# A nanobody against an archaeal Fe-S cluster protein

Our target is an Fe-S cluster protein from Archaea.

Target sequence: MNSHDMYQEHVLDHFAHPRNKEHVKNANALASNVNPLCGDTIGIEIRVKEGVIKTIGFTGTGCAISQASASIITEFVKGKKISAVKRMTSDDVFDVIGVPVTNARKKCALLAFQTIRKALEGVV

Starting nanobody: DVQLVESGGGLVQPGGSLRLSCAASGRTSSNYIMGWFRQAPGKAREFVVAILIESLTVDAVSLEGRFTISRDNAKNTVYLQINSLRPEDTAVYYCASATSVTSFRGNVPFPADYWGQGTLVTVSS

The predicted pose of the binder on its target:
């Protein structure tokens, strides 16, 4: 099994069995976004303590790549410092997803991360 | 464009209840995030409550849970139920929509894309 096949299986697994697709008890940072062009929606709920993402969850509907990205990215940022997440770029997100994202799918792939960034903007 | 029309305002006595409606029209498929604001005479417009995707709600902590938002997607309408009305609830109530909202420790930045024209609620004996 080559690394390309393993990455595609990783994305498919996260789509079929999403991690962190749930409401967060005692969330203290929230954001919701709607993509007006395609109708994709996402809600992000975070419990932040001492500058660290202790718990994170997502809700919403969307295409396969947006849902898989939300599952993958929320799992990746769990336990990380807010400062580290704020320094992440779009290319970092594509690397974490682990498969090529076409130009047509870039907005879907970034929706979850952009919403995480928005939820963290109010946290100093 | 989205148009928002509030209705249901009027004169009520203290302790009463009132239900406001906000009918949305236009490009309503993007109106998953709706909120209510109010503006008392001589005061700044203040956030009351919002309904987010999957019916998650956020409210202003200072209003003590007396304000409940709900949504009927089939009618493209959101409602504001106001209970235990007090004279200080006298205000023009505005409906608003946004494509994003955030909340941190009771601070709810709501960058509204569209506003209704408001409906007046007067609470007096």
């Amino acid at each position: 099994m080559n690394s390309h096949d393993m990455y595609q299986e990783h994305v498919l697994d996260h789509f079929a069995h999403p991690r962190n697709k749930e409401h967060v008890k005692n969330a203290n940072a929230l954001a919701s976004n709607v993509n007006p062009l395609c109708g994709d929606t996402i809600g992000i709920e975070i419990r932040v303590k001492e500058g660290v993402i202790k718990t994170i969850g997502f809700t919403g509907t969307g295409c396969a790549i947006s849902q898989a990205s939300a599952s993958i990215i929320t799992e990746f940022v769990k336990g990380k410092k807010i400062s580290a997440v704020k320094r992440m770029t779009s290319d970092d997100v594509f690397d974490v997803i682990g498969v090529p994202v076409t130009n047509a799918r870039k907005k879907c792939a970034l929706l979850a991360f952009q919403t995480i960034r928005k939820a963290l903007e109010g946290v100093v | 464009d989205v148009q928002l029309v509030e209705s249901g305002g009027g004169l009520v006595q203290p302790g009463g209840s009132l239900r406001l409606s906000c009918a949305a029209s236009g490009r309503t498929s993007s109106n998953y995030i709706m909120g209510w604001f109010r503006q008392a005479p001589g005061k700044a417009r203040e956030f009351v409550v919002a309904i987010l995707i999957e019916s998650l709600t956020v409210d202003a902590v200072s209003l003590e849970g007396r304000f409940t938002i709900s949504r009927d997607n089939a009618k493209n309408t959101v409602y504001l139920q106001i209970n235990s009305l007090r004279p200080e609830d006298t205000a023009v109530y505005y409906c608003a929509s946004a494509t994003s909202v955030t909340s941190f420790r009771g601070n709810v930045p709501f960058p509204a894309d569209y506003w209704g024209q408001g409906t007046l609620v007067t609470v007096s004996s």

The structures and effects we will discuss are all computed from models of the interface, and none has been measured.

## CDR2, CDR3 and the target's strands

We begin with three substitutions in the binder, numbered sequentially along the chain: I to V at position 53, S to D at position 55, and F to Y at position 104. In CDR2, I53 rests on the target's strand residues T41, I42 and G43, while S55 has no steady partner. In CDR3, F104 lies against the target's N28, A29, G122 and V123.

Predicted binding after these changes is improved. V53 trades G43 for the target's S32, D55 stays free, and Y104 keeps the same neighbours. The binder's S100 gains a hydrogen bond to the target's N33, while its E54 loses one to the backbone of G60 and leans on T59. The smaller valine may seat better on the strands, but we cannot divide the credit. This mutant becomes our template, the design we build on and compare against.

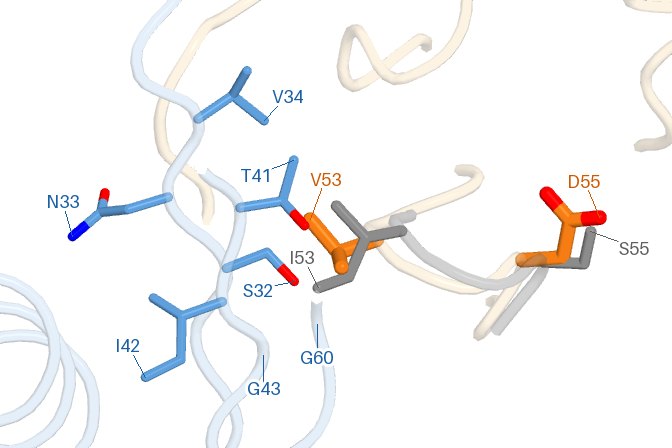
I to V at position 53 and S to D at position 55 near target S32 to V34, T41 to G43 and G60, with old side chains gray, new ones orange and target residues blue. Dashes in these pictures mark polar contacts in a single prediction; only those that persist from model to model count as bonds in the text.

Now take N to T at position 31, T to S at position 99, and S to I at position 103. N31, in CDR1, has no steady contact. T99 and S103, in CDR3, form backbone-to-backbone hydrogen bonds with the target's V34 and L30 respectively, and S103 also packs against L30.

The computed verdict is strongly detrimental. Both backbone bonds survive, and T31 remains free. Elsewhere CDR1 picks up the target's P36 and G39, but the binder's L56 leaves E45 and the bond from S100 to N33 disappears. Perhaps the loops shift unfavorably, though no single substitution can be blamed. We keep the template.

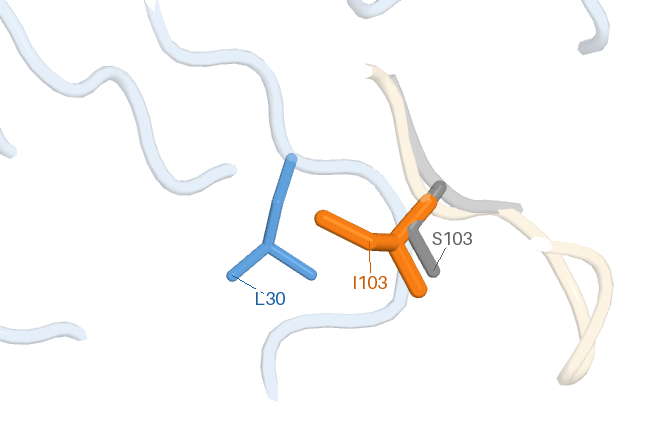
S to I at position 103, beside target L30.

Next is R to L at position 105, where the CDR3 arginine only grazes the target's N28.

This mutant is expected to bind about as strongly as the template, and we do not adopt it. Leucine grazes N28 too. Removing a positive charge seems to matter little here, probably because the side chain is so peripheral.

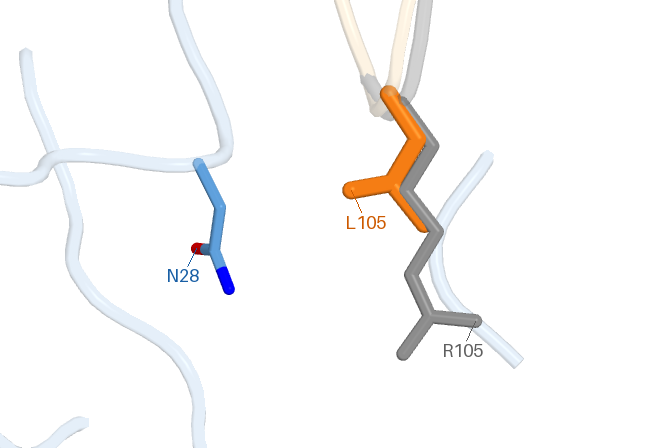
R to L at position 105, near target N28.

Consider L to I at position 52, a CDR2 residue that sits against the target's S32.

With this substitution, predicted affinity falls sharply. I52 still touches S32, and the binder's V53 and V58 gain contact with T59 and L30 respectively. However, V53 loses S32, and S100 loses its bond to N33. Isoleucine has the same atoms as leucine but branches right next to the backbone, and that shape may disturb how the loop sits. The template stays.

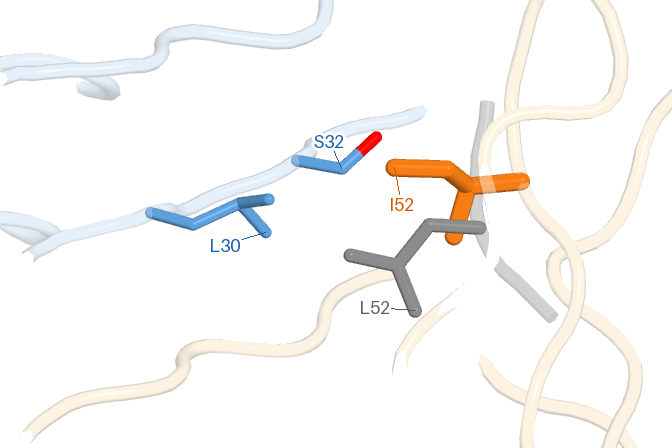
L to I at position 52, with target L30 and S32.

## Along CDR3 and its neighbours

Here we have Y to V at position 32, S to K at position 100, and Y to G at position 104. In the template, Y32 has no steady partner, S100 hydrogen-bonds to the target's N33, and Y104 covers N28, A29, G122 and V123.

The binder bearing these changes is predicted to stick far worse. The model cannot place it reliably, so we have no new contacts to read. Glycine removes a whole ring and lysine replaces a short polar group with a long charged one, and either could be costly. We set the mutant aside.

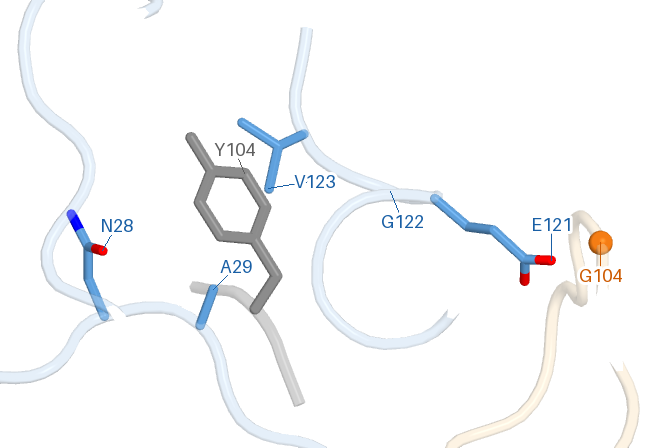
Y to G at position 104, laid onto the template's pose beside target N28, A29 and E121 to V123.

The next mutant carries V to M at position 58, T to Y at position 99, and V to S at position 101. V58 just brushes the target's L30, while T99 and V101 pair their backbones with V34 and S32.

Its predicted affinity decreases greatly, and again no dependable pose emerges. Why might side chains matter to backbone bonds? Threonine and valine favor an extended chain, so replacing both could loosen the pairing, and tyrosine may also be too bulky. These remain guesses, and the template stands.

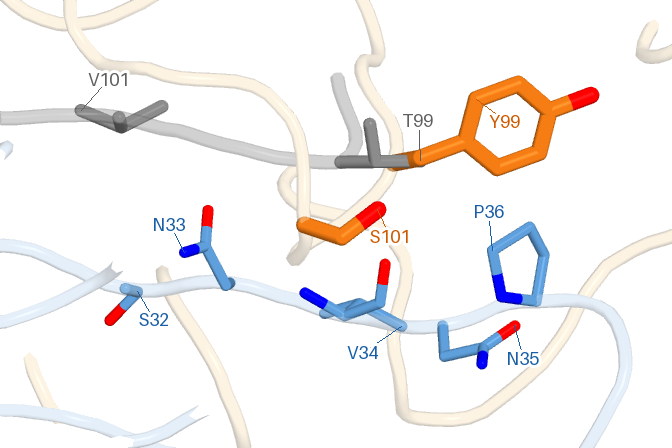
T to Y at position 99 and V to S at position 101, laid onto the template's pose along target S32 to P36.

Now try L to I at position 56, T to I at position 99, and S to M at position 103. L56, in CDR2, lies on the target's L30 and E45, and the other two make the backbone bonds to V34 and L30.

Modelled binding after these substitutions is reduced. Both bonds persist, and new ones form from the backbones of the binder's V53 and R105 to S32 and N28. But V53 stops packing on S32, and I56 touches the target's H23 in place of its former partners. The lost packing may outweigh the extra hydrogen bonds. We keep none of these changes.

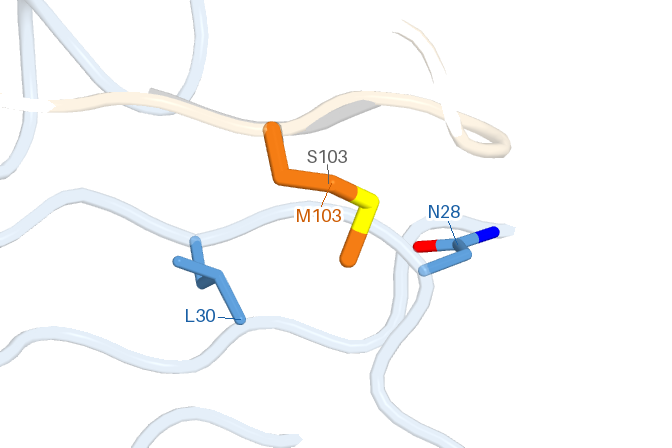
S to M at position 103, with target N28 and L30.

Take Y to I at position 32, V to Y at position 53, and T to I at position 99. Y32 has no regular contact, V53 nestles against the target's S32, T41 and I42, and T99 pairs with V34.

The prediction is heavily unfavorable, with no trustworthy placement of the binder. The previous mutant held a pose with I99, which turns suspicion toward the other two substitutions. A tyrosine could well be too large for the space V53 occupies, but it is not tested alone. The template is retained.

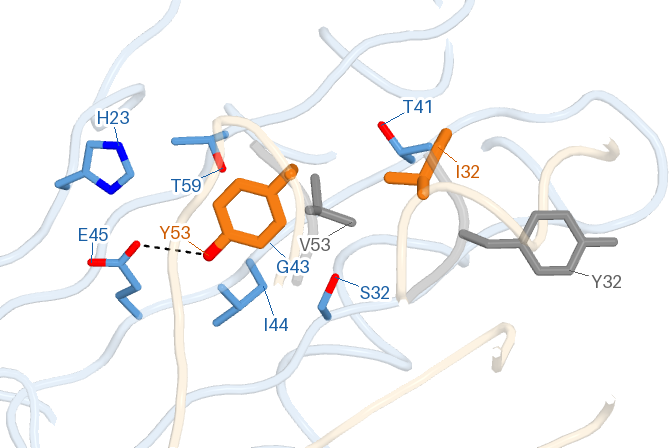
V to Y at position 53 and Y to I at position 32, with target H23, S32, T41, G43 to E45 and T59.

We turn to T to W at position 28, V to T at position 101, and S to I at position 103. The CDR1 residue T28 has no steady partner, while V101 and S103 bond to the backbones of the target's S32 and L30.

This mutant is expected to bind much less strongly, and its pose is uncertain, so contacts cannot tell us why. Both mutants carrying I103 have fared badly, but each has other changes as well. We stay with the template.

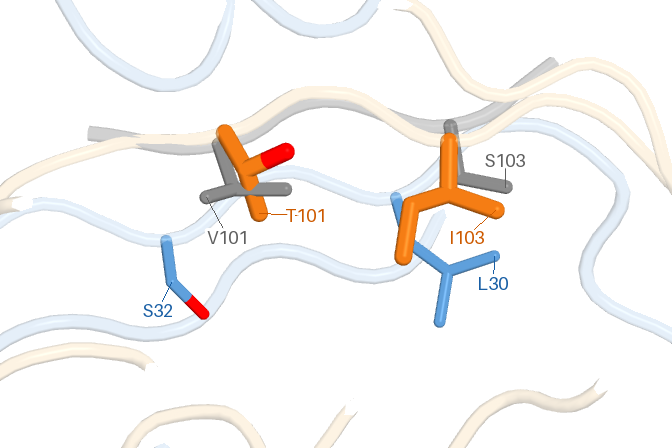
S to I at position 103 and V to T at position 101, beside target L30 and S32.

Now comes Y to D at position 104, replacing the ring that lies across the target's N28, A29, G122 and V123.

Through this one substitution, computed affinity drops steeply, and the model finds no convincing pose. The patch is largely nonpolar and accommodates both phenylalanine and tyrosine. Aspartate probably covers too little of it and brings a charge that prefers water. The tyrosine stays.

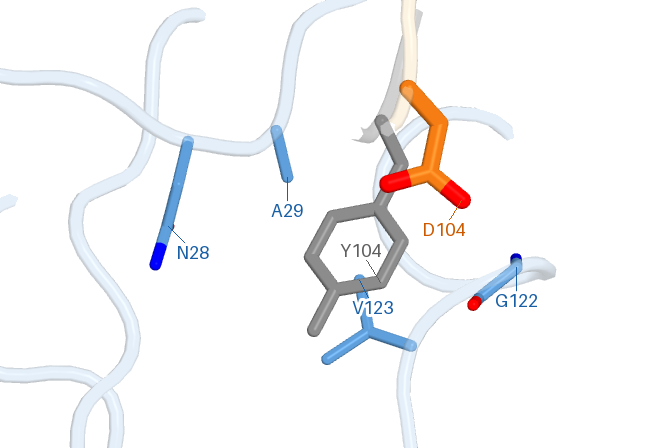
Y to D at position 104, with target N28, A29, G122 and V123.

Next we combine N to D at position 31, L to W at position 56, and S to D at position 103. N31 is unengaged, L56 touches the target's L30 and E45, and S103 holds on to L30.

This binder is predicted to stick far worse than the template, and it cannot be positioned with confidence. Tryptophan may crowd the site, or aspartate may sit poorly beside the hydrophobic L30. We cannot separate these possibilities, and we discard the mutant.

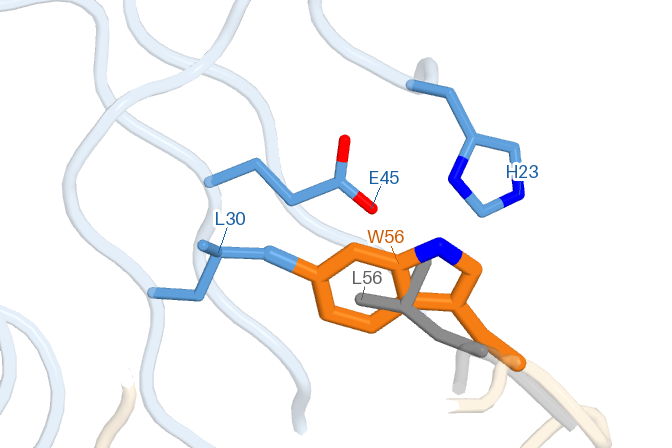
L to W at position 56, among target H23, L30 and E45.

What about S to A at position 103? The serine packs against the target's L30 and bonds to it through the backbone.

Predicted affinity is essentially maintained. Alanine preserves both interactions, which suggests that the serine hydroxyl is dispensable and a small side chain is enough. With nothing gained, we keep the template.

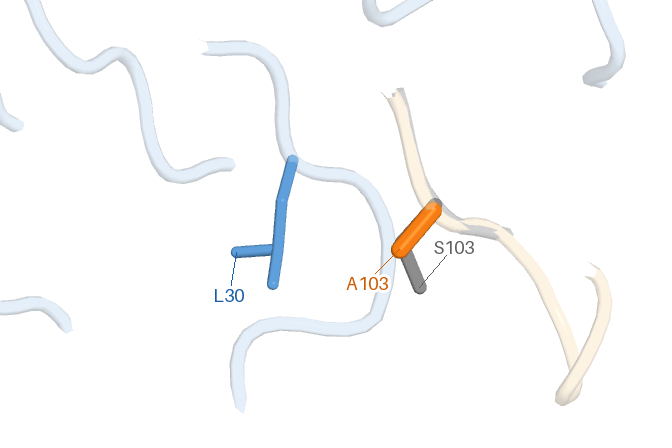
S to A at position 103, beside target L30.

## CDR1 and the surface around S32

Consider N to S at position 31, where the template's asparagine has no steady contact with the target.

Computed binding after this substitution is about unchanged. Serine finds no partner either, as we might expect when one small polar residue replaces another away from the target. N31 remains.

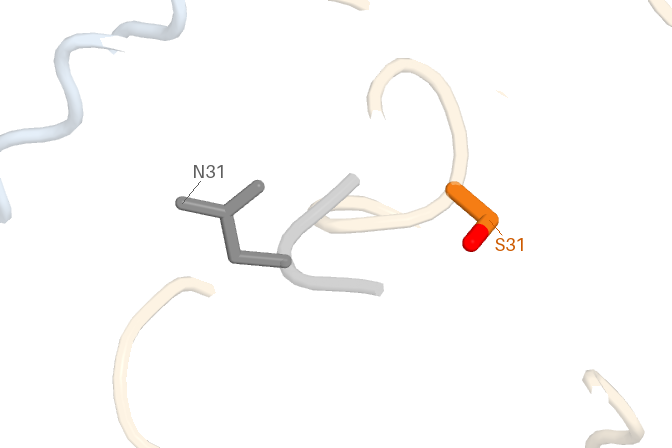
N to S at position 31, with the template laid onto the mutant's pose.

Two residues along, we have I to L at position 33. The isoleucine lies against the target's S32 and V34.

The modelled effect is strongly beneficial. Leucine has those same partners, and the gains appear elsewhere: the binder's N31 now packs on P36, and V53 extends to G43 and T59. Moving the branch point away from the backbone may let CDR1 and CDR2 settle more closely onto the target. This mutant becomes the template.

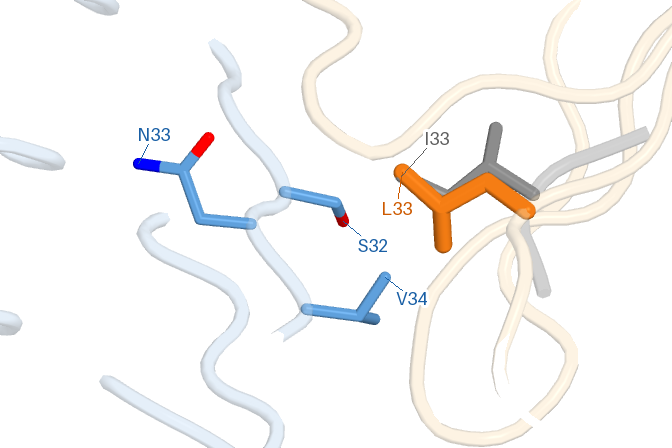
I to L at position 33, against target S32, N33 and V34.

On that template we make L to F at position 52, where the leucine touches the target's S32.

The mutant is expected to bind about as well as the template. Phenylalanine keeps S32 and also reaches L30, without evident benefit. Since a larger ring is tolerated, the earlier trouble with isoleucine looks like a matter of branching more than size, although the templates differ. We keep L52.

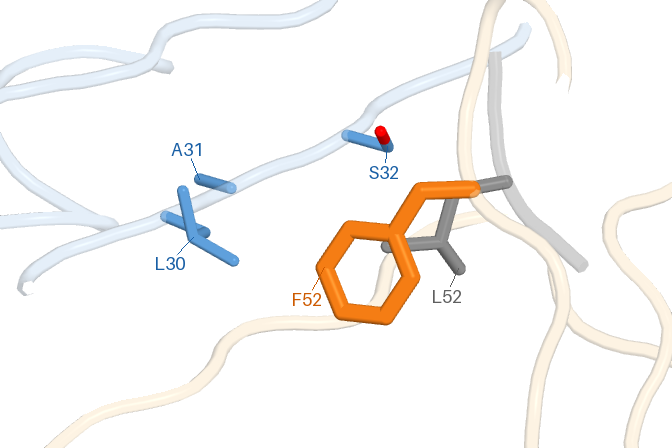
L to F at position 52, beside target L30, A31 and S32.

Now take N to F at position 31. In this template, the asparagine packs against the target's P36 and hydrogen-bonds to its backbone.

With this substitution, predicted affinity falls. F31 has no steady contact, and the binder's S29 bonds to P36 instead. The binder's Y32 moves from P36 to V34 and T41, while V53 and T99 lose their packing on S32 and V34 respectively. Phenylalanine's side chain cannot make asparagine's hydrogen bond, and its bulk may displace the loop. Serine was tolerated here, but in a template where N31 was not yet engaged. We keep the asparagine.

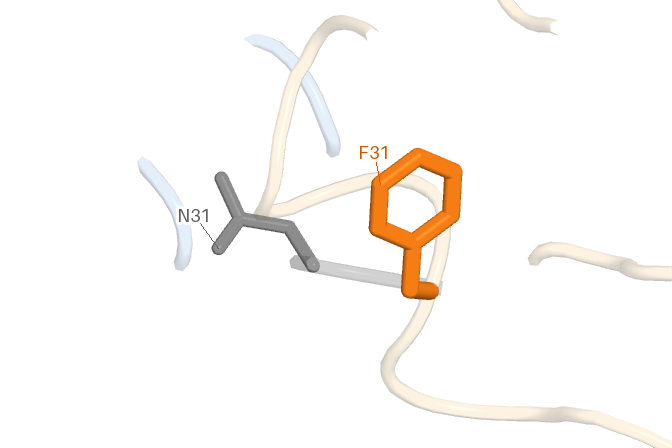
N to F at position 31, with the template laid onto the mutant's pose.

## The whole interface

The best design overall carries I to L at position 33, I to V at position 53, S to D at position 55, and F to Y at position 104. It is predicted to bind far better than the starting nanobody, with a confidently modelled interface.

Final sequence: DVQLVESGGGLVQPGGSLRLSCAASGRTSSNYLMGWFRQAPGKAREFVVAILVEDLTVDAVSLEGRFTISRDNAKNTVYLQINSLRPEDTAVYYCASATSVTSYRGNVPFPADYWGQGTLVTVSS

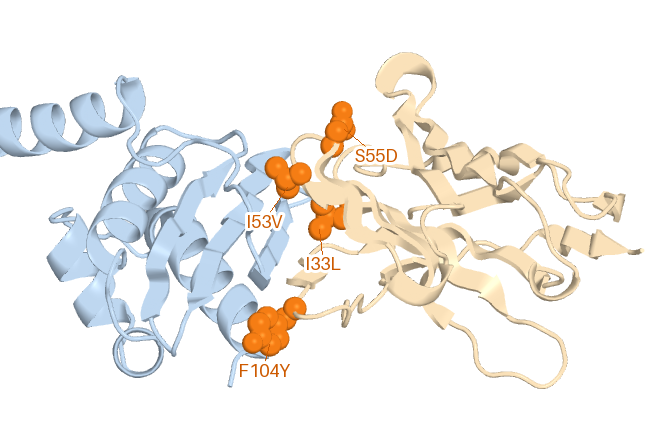
The final complex, with the target pale blue, the binder pale orange and side chains that differ from the start as orange spheres.

So what does this target want? The predictions favor a CDR3 that runs along its strand, with binder positions 99, 101 and 103 pairing their backbones with V34, S32 and L30. Threonine, valine and a small serine or alanine serve there, and S100 adds a hydrogen bond to the target's N33. At binder position 104, they favor an aromatic ring over the patch around A29, G122 and V123.

Around the target's S32, hydrophobic shape appears to count: leucine at binder position 33, and leucine or phenylalanine at 52. The best design also has a compact valine at 53, leucine at 56 against L30 and E45, and a polar N31 bonded to the backbone of P36. Position 105 appears more forgiving.

The predictions argue against isoleucine at 33 or 52, aspartate at 104, and phenylalanine at 31. Bulky residues at 53, 56, 99 or 103 also call for caution, although we see those only in combination with other substitutions.